# Fitting a nanobody to a Rhodococcus metallo-endopeptidase

How can one binder satisfy both a polar surface, crowded with histidines, carboxylates and arginines, and a nonpolar patch of proline, alanine, isoleucine and tyrosine? This site on an ImmA/IrrE family metallo-endopeptidase from Rhodococcus poses that problem. All structures and binding effects here are inferred by computation, not observed.

Target sequence: MDRLYDAAAELGVSVVERPLPGRQRGRYIHVKRRIILNARLQYRQKVHTLGHELGHAHHGDEHDETPGSVTAIRQERRADEFAAKLLIDAYDYEVIERMYGPHIPTLAVQLGVTAPMVYAWQSMQRRNSFNRQFGR

Starting nanobody (VHH): QLQLQESGPGLVKPSETLSLTCTVSGGSISSEYTYWGWIRQPPGKGLEWIGHIFFGIETTYEPSLENRVTISVDTSKNQFSLKLSSVTAADTAVYYCARETSSGDLYHRGQGTLVTVSS

Co-folded model of the target and the binder:
């Protein structure tokens, strides 16, 4: 959690926790440079959500894209990948994956993160390995 | 244009299993970083979140429903489904399927289908 608040400070983003309606988890409001985080979230989901919204802040996303568009999907991917880099230590990941194999739900439990964070990590690793091997 | 359409029986007997299917058109159910979810609205009440599935990998359910709910995906039919077991009159509601973000916002929602639990 401290790492995430440090990232918010570096980005000039305020974070506010309050109850949100339904099962809404969080939102980044670019014009205000503010993240609203649902105060009712359990710890792992709260950490994932804050990292995700920081990803939107990092990329300057305004959430005005047509839902389901290529651009909207890319924004969501980049936001989750940004969160995964903040939440998962590369050394810990390597040790845990070597020990337990690549099964995402298992790794999520062992790493103490959500399954989407493990998925995002693995996706980045595959893309980074491809880029290094084939000249980007 | 992505569209979601609920289908299934409108009447279910108490103690039986409510089963609904959401058909996705104008897009792929296999889209990365996508949550496919179910919500409901009982008569005269607000919306209640039931659960979702992330990209066919992991489900998350409302804790009060967790022991009665299953959400699954059939990629060959571009569909996802809801099963709610051991229903009672309290499960009477309009049921909606939806596409969610990681933030929990509902980008797309179906028109809804009324399911009545009655003898």

Numbering is sequential along each chain, not by an antibody scheme. Each mutant is built on and compared with the running best, initially the starting nanobody.

## CDR2 and CDR3

What does I57K+R99D+H108M do to the binder?

It causes a large predicted loss, with no reliable bound structure. Originally, I57 rests against target I104 and Y119, R99 grazes target G68 and I73, and H108 meets target P67. Charging a nonpolar contact or reversing the charge at 99 could each be responsible.

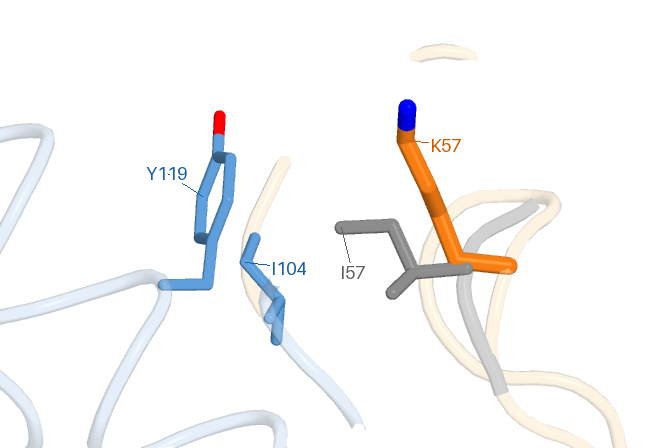
I57K, with the old side chain gray, the new one orange, and target I104 and Y119 blue. The close-ups each come from a single predicted structure, whose polar contacts are dashed; the text counts only contacts that most of the models share.

Does T60S change anything?

Predicted binding is about the same, and the mutation is not kept. Threonine only brushes target Q45, while serine brushes target R25 and Q45. The deleted methyl group seems to contribute little.

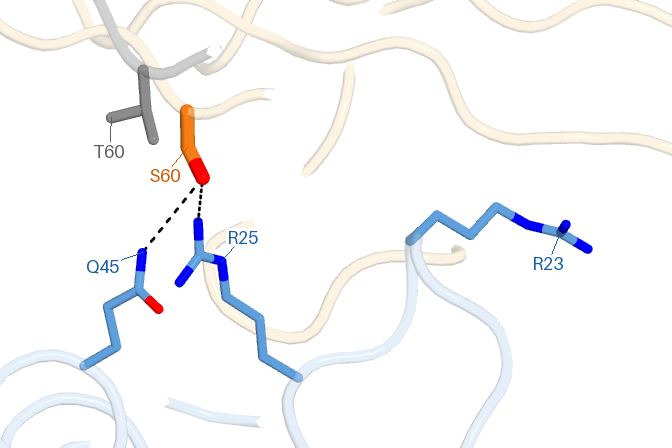
T60S beside target R23, R25 and Q45.

How does S103L fare?

It is predicted to be harmless, but is not adopted. Serine hydrogen-bonds to target E53 and the backbone of R25 and G26. Leucine retains a backbone bond to R25 and lies against target R25, H48, T49 and H52.

The binder also shifts: its S102 moves from target H52 to P116, and its D105 trades a salt bridge with target R27 for packing and hydrogen bonding at R25. The new contacts may offset those lost.

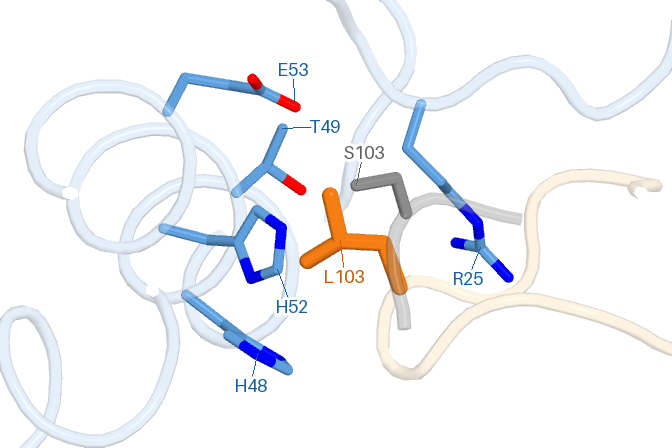
S103L near target R25, H48, H52 and E53, with the old binder laid onto the new pose.

What about its neighbor, S102A?

Predicted binding is stronger, making this the running best. Alanine preserves the backbone hydrogen bond to target R25 and the contact with H52, but gives up serine's bond to target D80. That bond may not have repaid the cost of stripping water from the hydroxyl.

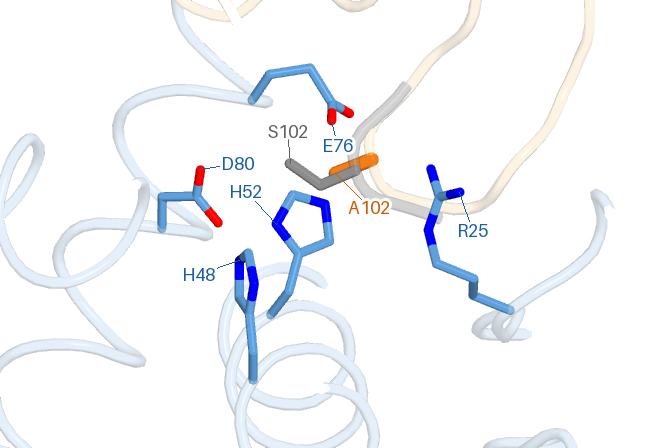
S102A among target R25, H48, H52, E76 and D80.

What follows from E58Y?

The modelled interaction gets weaker. Glutamate sits against target A115 and hydrogen-bonds to its backbone. Tyrosine contacts target A115 and P105 without that bond, suggesting that the ring is an inadequate substitute here.

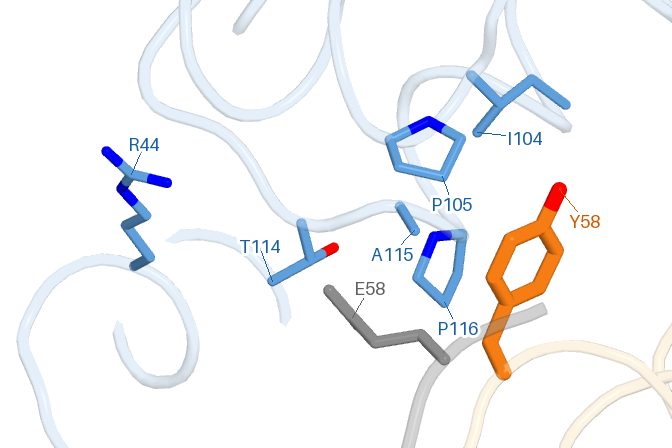
E58Y near target I104, P105, A115 and P116.

How does the binder respond to I57T+G104Y+L106I?

Predicted binding is much weaker, and the mutant cannot be placed with confidence. Beforehand, I57 contacts target I104, G104 skims target R23 and R25, and L106 leans on R23. A ring replacing glycine might distort the loop, but the other mutations could also matter.

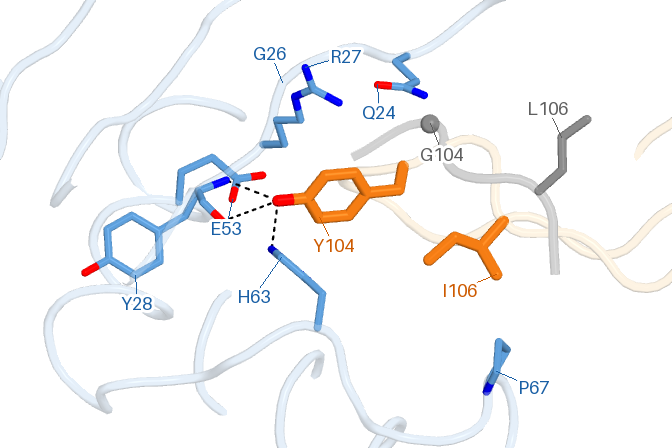
G104Y+L106I near target Q24, G26, R27 and H63.

## CDR1 and the neighboring loops

What is the effect of E32Y+G104Y+D105E?

The predicted loss is large, leaving no trustworthy pose. In the running best, E32 touches and hydrogen-bonds to target Y119, G104 lightly contacts target R23 and R25, and D105 forms a salt bridge with target R27. G104Y is again a suspect, although lengthening the acid at 105 could also misalign its charge.

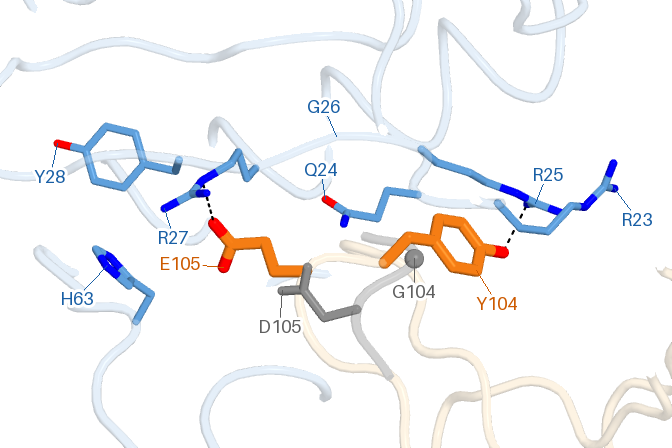
D105E+G104Y near target R23, R25, R27 and H63.

What happens with S103I?

The modelled interaction gets much weaker, with no dependable structure. Serine's backbone pairing with target R25 and hydrogen bond to target E53 are at stake. Leucine is tolerated here before S102A, so size alone is an unlikely explanation. Isoleucine's branching next to the backbone, or the changed neighbor, may prevent a similar adjustment.

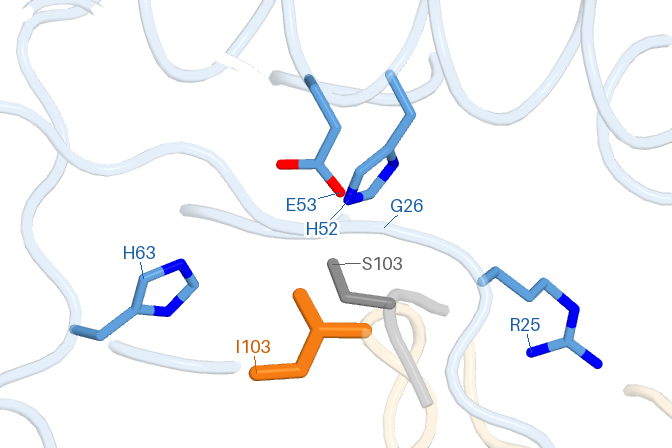
S103I among target R25, G26, H52, E53 and H63.

Does Y107H make a difference?

Predicted binding is essentially unchanged, and tyrosine stays. Either ring rests on target P67, consistent with proline's general liking for aromatic faces.

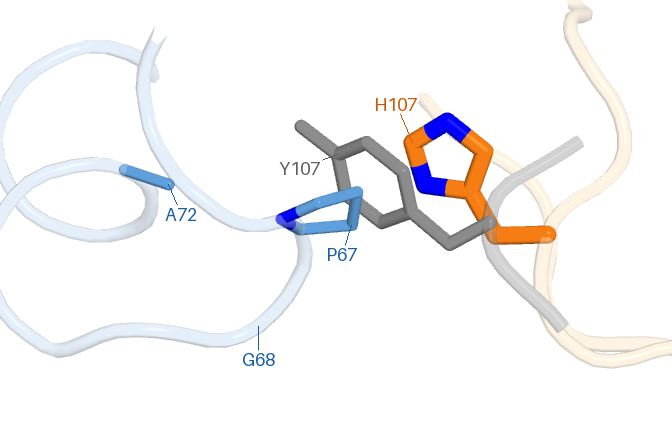
Y107H beside target P67, G68 and A72.

What comes of Y33D+Y35E+F54V?

The combination is predicted to be very harmful, and no convincing complex emerges. Before mutation, Y33 nestles among target R77, D80, Y119 and A120, Y35 grazes target H48 and P116, and F54 covers target P116 and Y119. Removing these rings probably sacrifices packing, and aspartate at 33 may repel target D80.

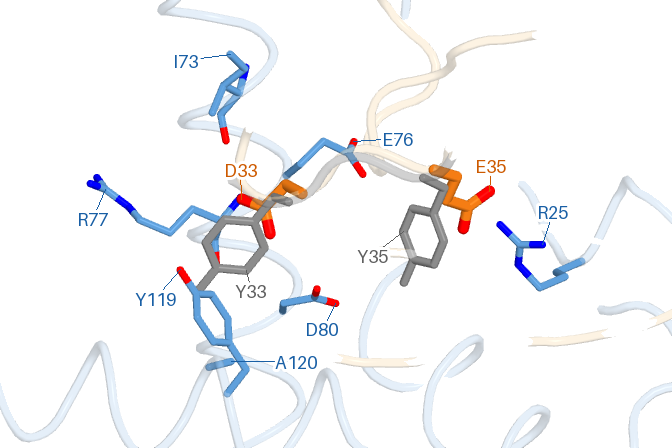
Y33D+Y35E laid onto the earlier design's pose, near target R77, D80, Y119 and A120.

## CDR3 and its surroundings

How does T101N compare with the running best?

It brings a predicted gain and is carried forward. Both residues lie against target E76, while threonine's backbone hydrogen bond to target R25 disappears. These contacts do not explain the improvement.

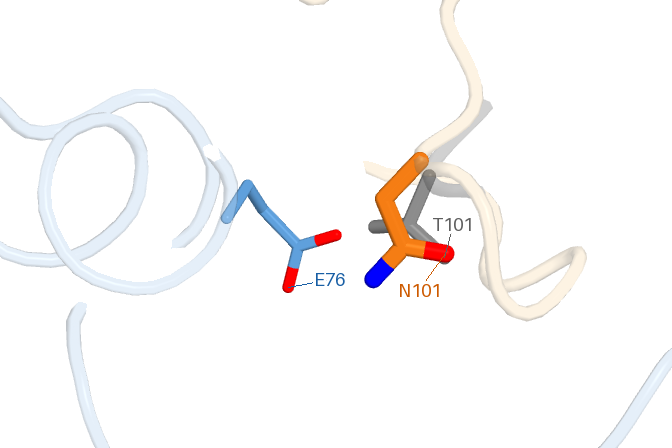
T101N beside target E76.

Where does F55V+G56S+Y107F lead?

The modelled interaction gets stronger, and this mutant becomes the running best. V55 still meets target Y119, F107 still meets target P67 and G68, and position 56 has no lasting target contact before or after.

Elsewhere, binder E32 loses its hydrogen bond to target Y119, binder E58 loses its bond to the target A115 backbone, and binder W49 leaves target G22. The contacts offer no clear reason for the gain, and no single mutation can take credit.

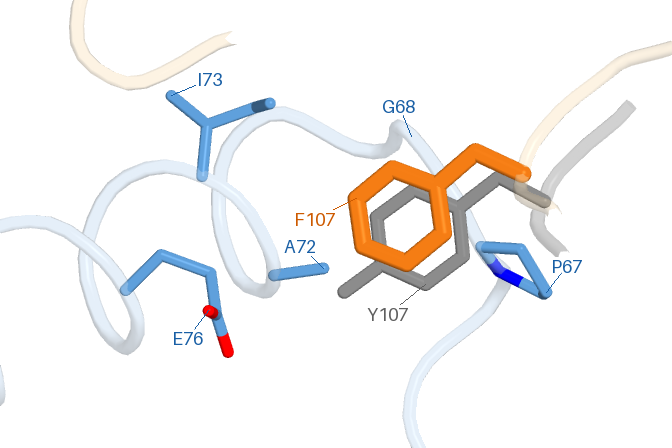
Y107F near target P67, G68, A72 and I73.

What does N101D do?

Predicted binding is weaker, so asparagine remains. Aspartate replaces a neutral contact with a negative charge close to target E76. Repulsion seems to outweigh both a restored backbone hydrogen bond to target R25 and a bond from binder S103 to the target G26 backbone.

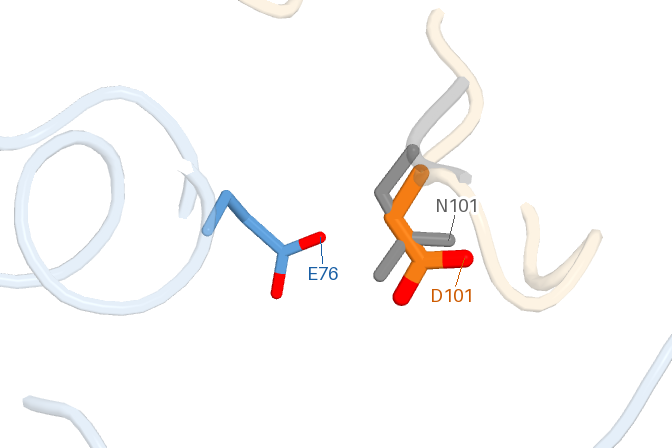
N101D beside target E76.

How does Y33K+L106Q+F107I turn out?

A large predicted loss follows, with the binder's placement uncertain. Y33 ordinarily hydrogen-bonds to target E81 while fitting among R77, D80, Y119 and A120. Binder L106 contacts target R23, and F107 covers target P67 and G68. Lost aromatic and nonpolar packing is plausible, but the effects cannot be separated.

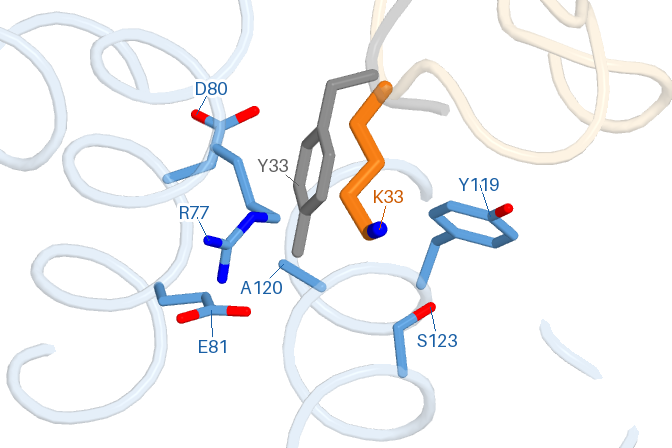
Y33K among target R77, D80, E81, Y119 and A120.

And E32Q+E100Y+S103Y?

Predicted binding is far weaker, and no pose is reliable. E32 has only glancing contact with target I73, R77 and Y119, as does E100 with target R23. S103 hydrogen-bonds to target R25 and E53, so a rigid ring there is a reasonable but unproven suspect.

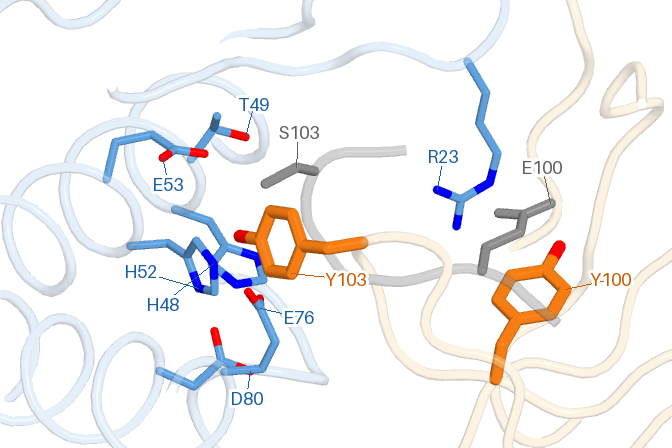
S103Y+E100Y near target R23, H48, H52 and E53.

What results from G104W alone?

It is predicted to be very harmful. Glycine's backbone hydrogen bond to target R23 gives way to tryptophan packing against target Q24 and H63. Together with the mutants containing G104Y, this suggests that the loop needs glycine's small size or flexibility.

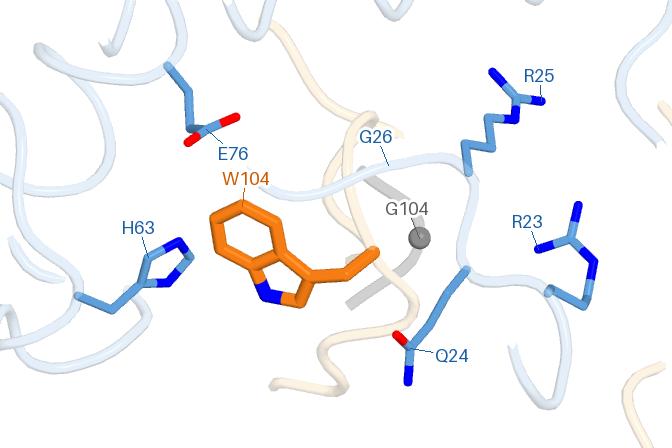
G104W near target R23, Q24, R25 and H63.

How does Y33M+E100Y+D105Q fare?

The modelled interaction gets far weaker. M33 retains target D80, Y119 and A120 but loses R77 and the hydrogen bond to E81. Y100 lacks glutamate's faint contact with target R23, and Q105 merely brushes target P67 instead of pairing with R27.

Binder R99 gains contact with target I73, while binder E58 leaves target A115. The missing polar bonds may explain the loss, though neither is tested alone.

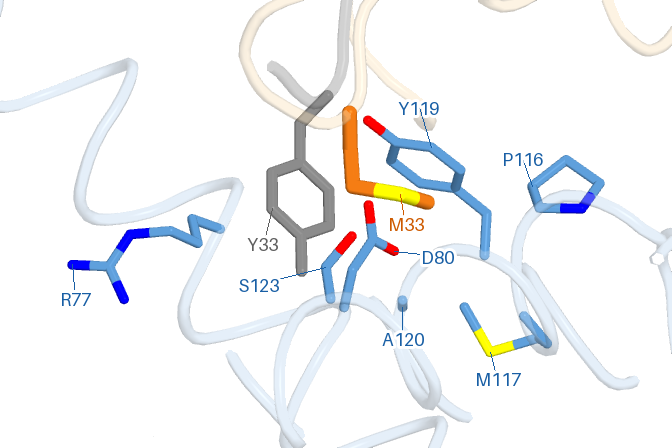
Y33M among target R77, D80, Y119 and A120.

## The whole interface

The best design carries F55V+G56S+T101N+S102A+Y107F. Its predicted binding is much stronger than the starting nanobody's, with moderate confidence in the modelled interface.

Final sequence: QLQLQESGPGLVKPSETLSLTCTVSGGSISSEYTYWGWIRQPPGKGLEWIGHIFVSIETTYEPSLENRVTISVDTSKNQFSLKLSSVTAADTAVYYCARENASGDLFHRGQGTLVTVSS

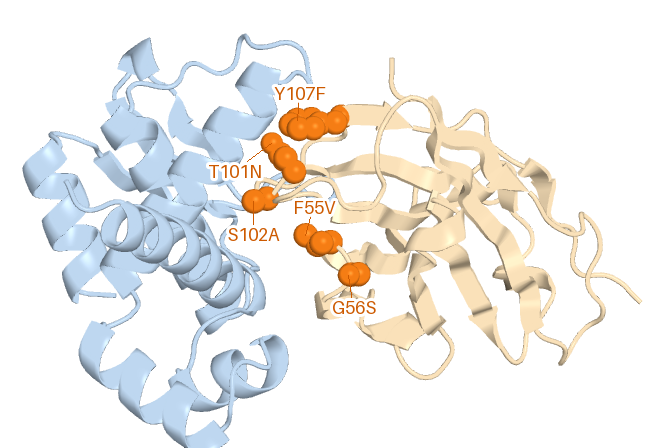
The final complex, with the target pale blue, the binder pale orange and the changed side chains as orange spheres.

What does this target want from a binder?

The predictions favor a CDR3 that hydrogen-bonds through its backbone to target R23 and R25. They prefer neutral asparagine at binder 101 beside target E76, alanine at 102 against target H52, and glycine at 104. Serine at 103 supplies a bond to target E53, and aspartate at 105 pairs with target R27.

Around that loop, the favored design keeps tyrosine at 33 to reach target E81, and nonpolar residues at 54, 55 and 57 around target Y119. Binder E58 meets target A115, L106 meets target R23, and a ring at 107 covers target P67.

The predictions argue against aspartate at binder 101, isoleucine at 103, bulky rings at 104 and tyrosine at 58. Replacing binder Y33 or I57 also looks risky, although that evidence comes only from combined mutations.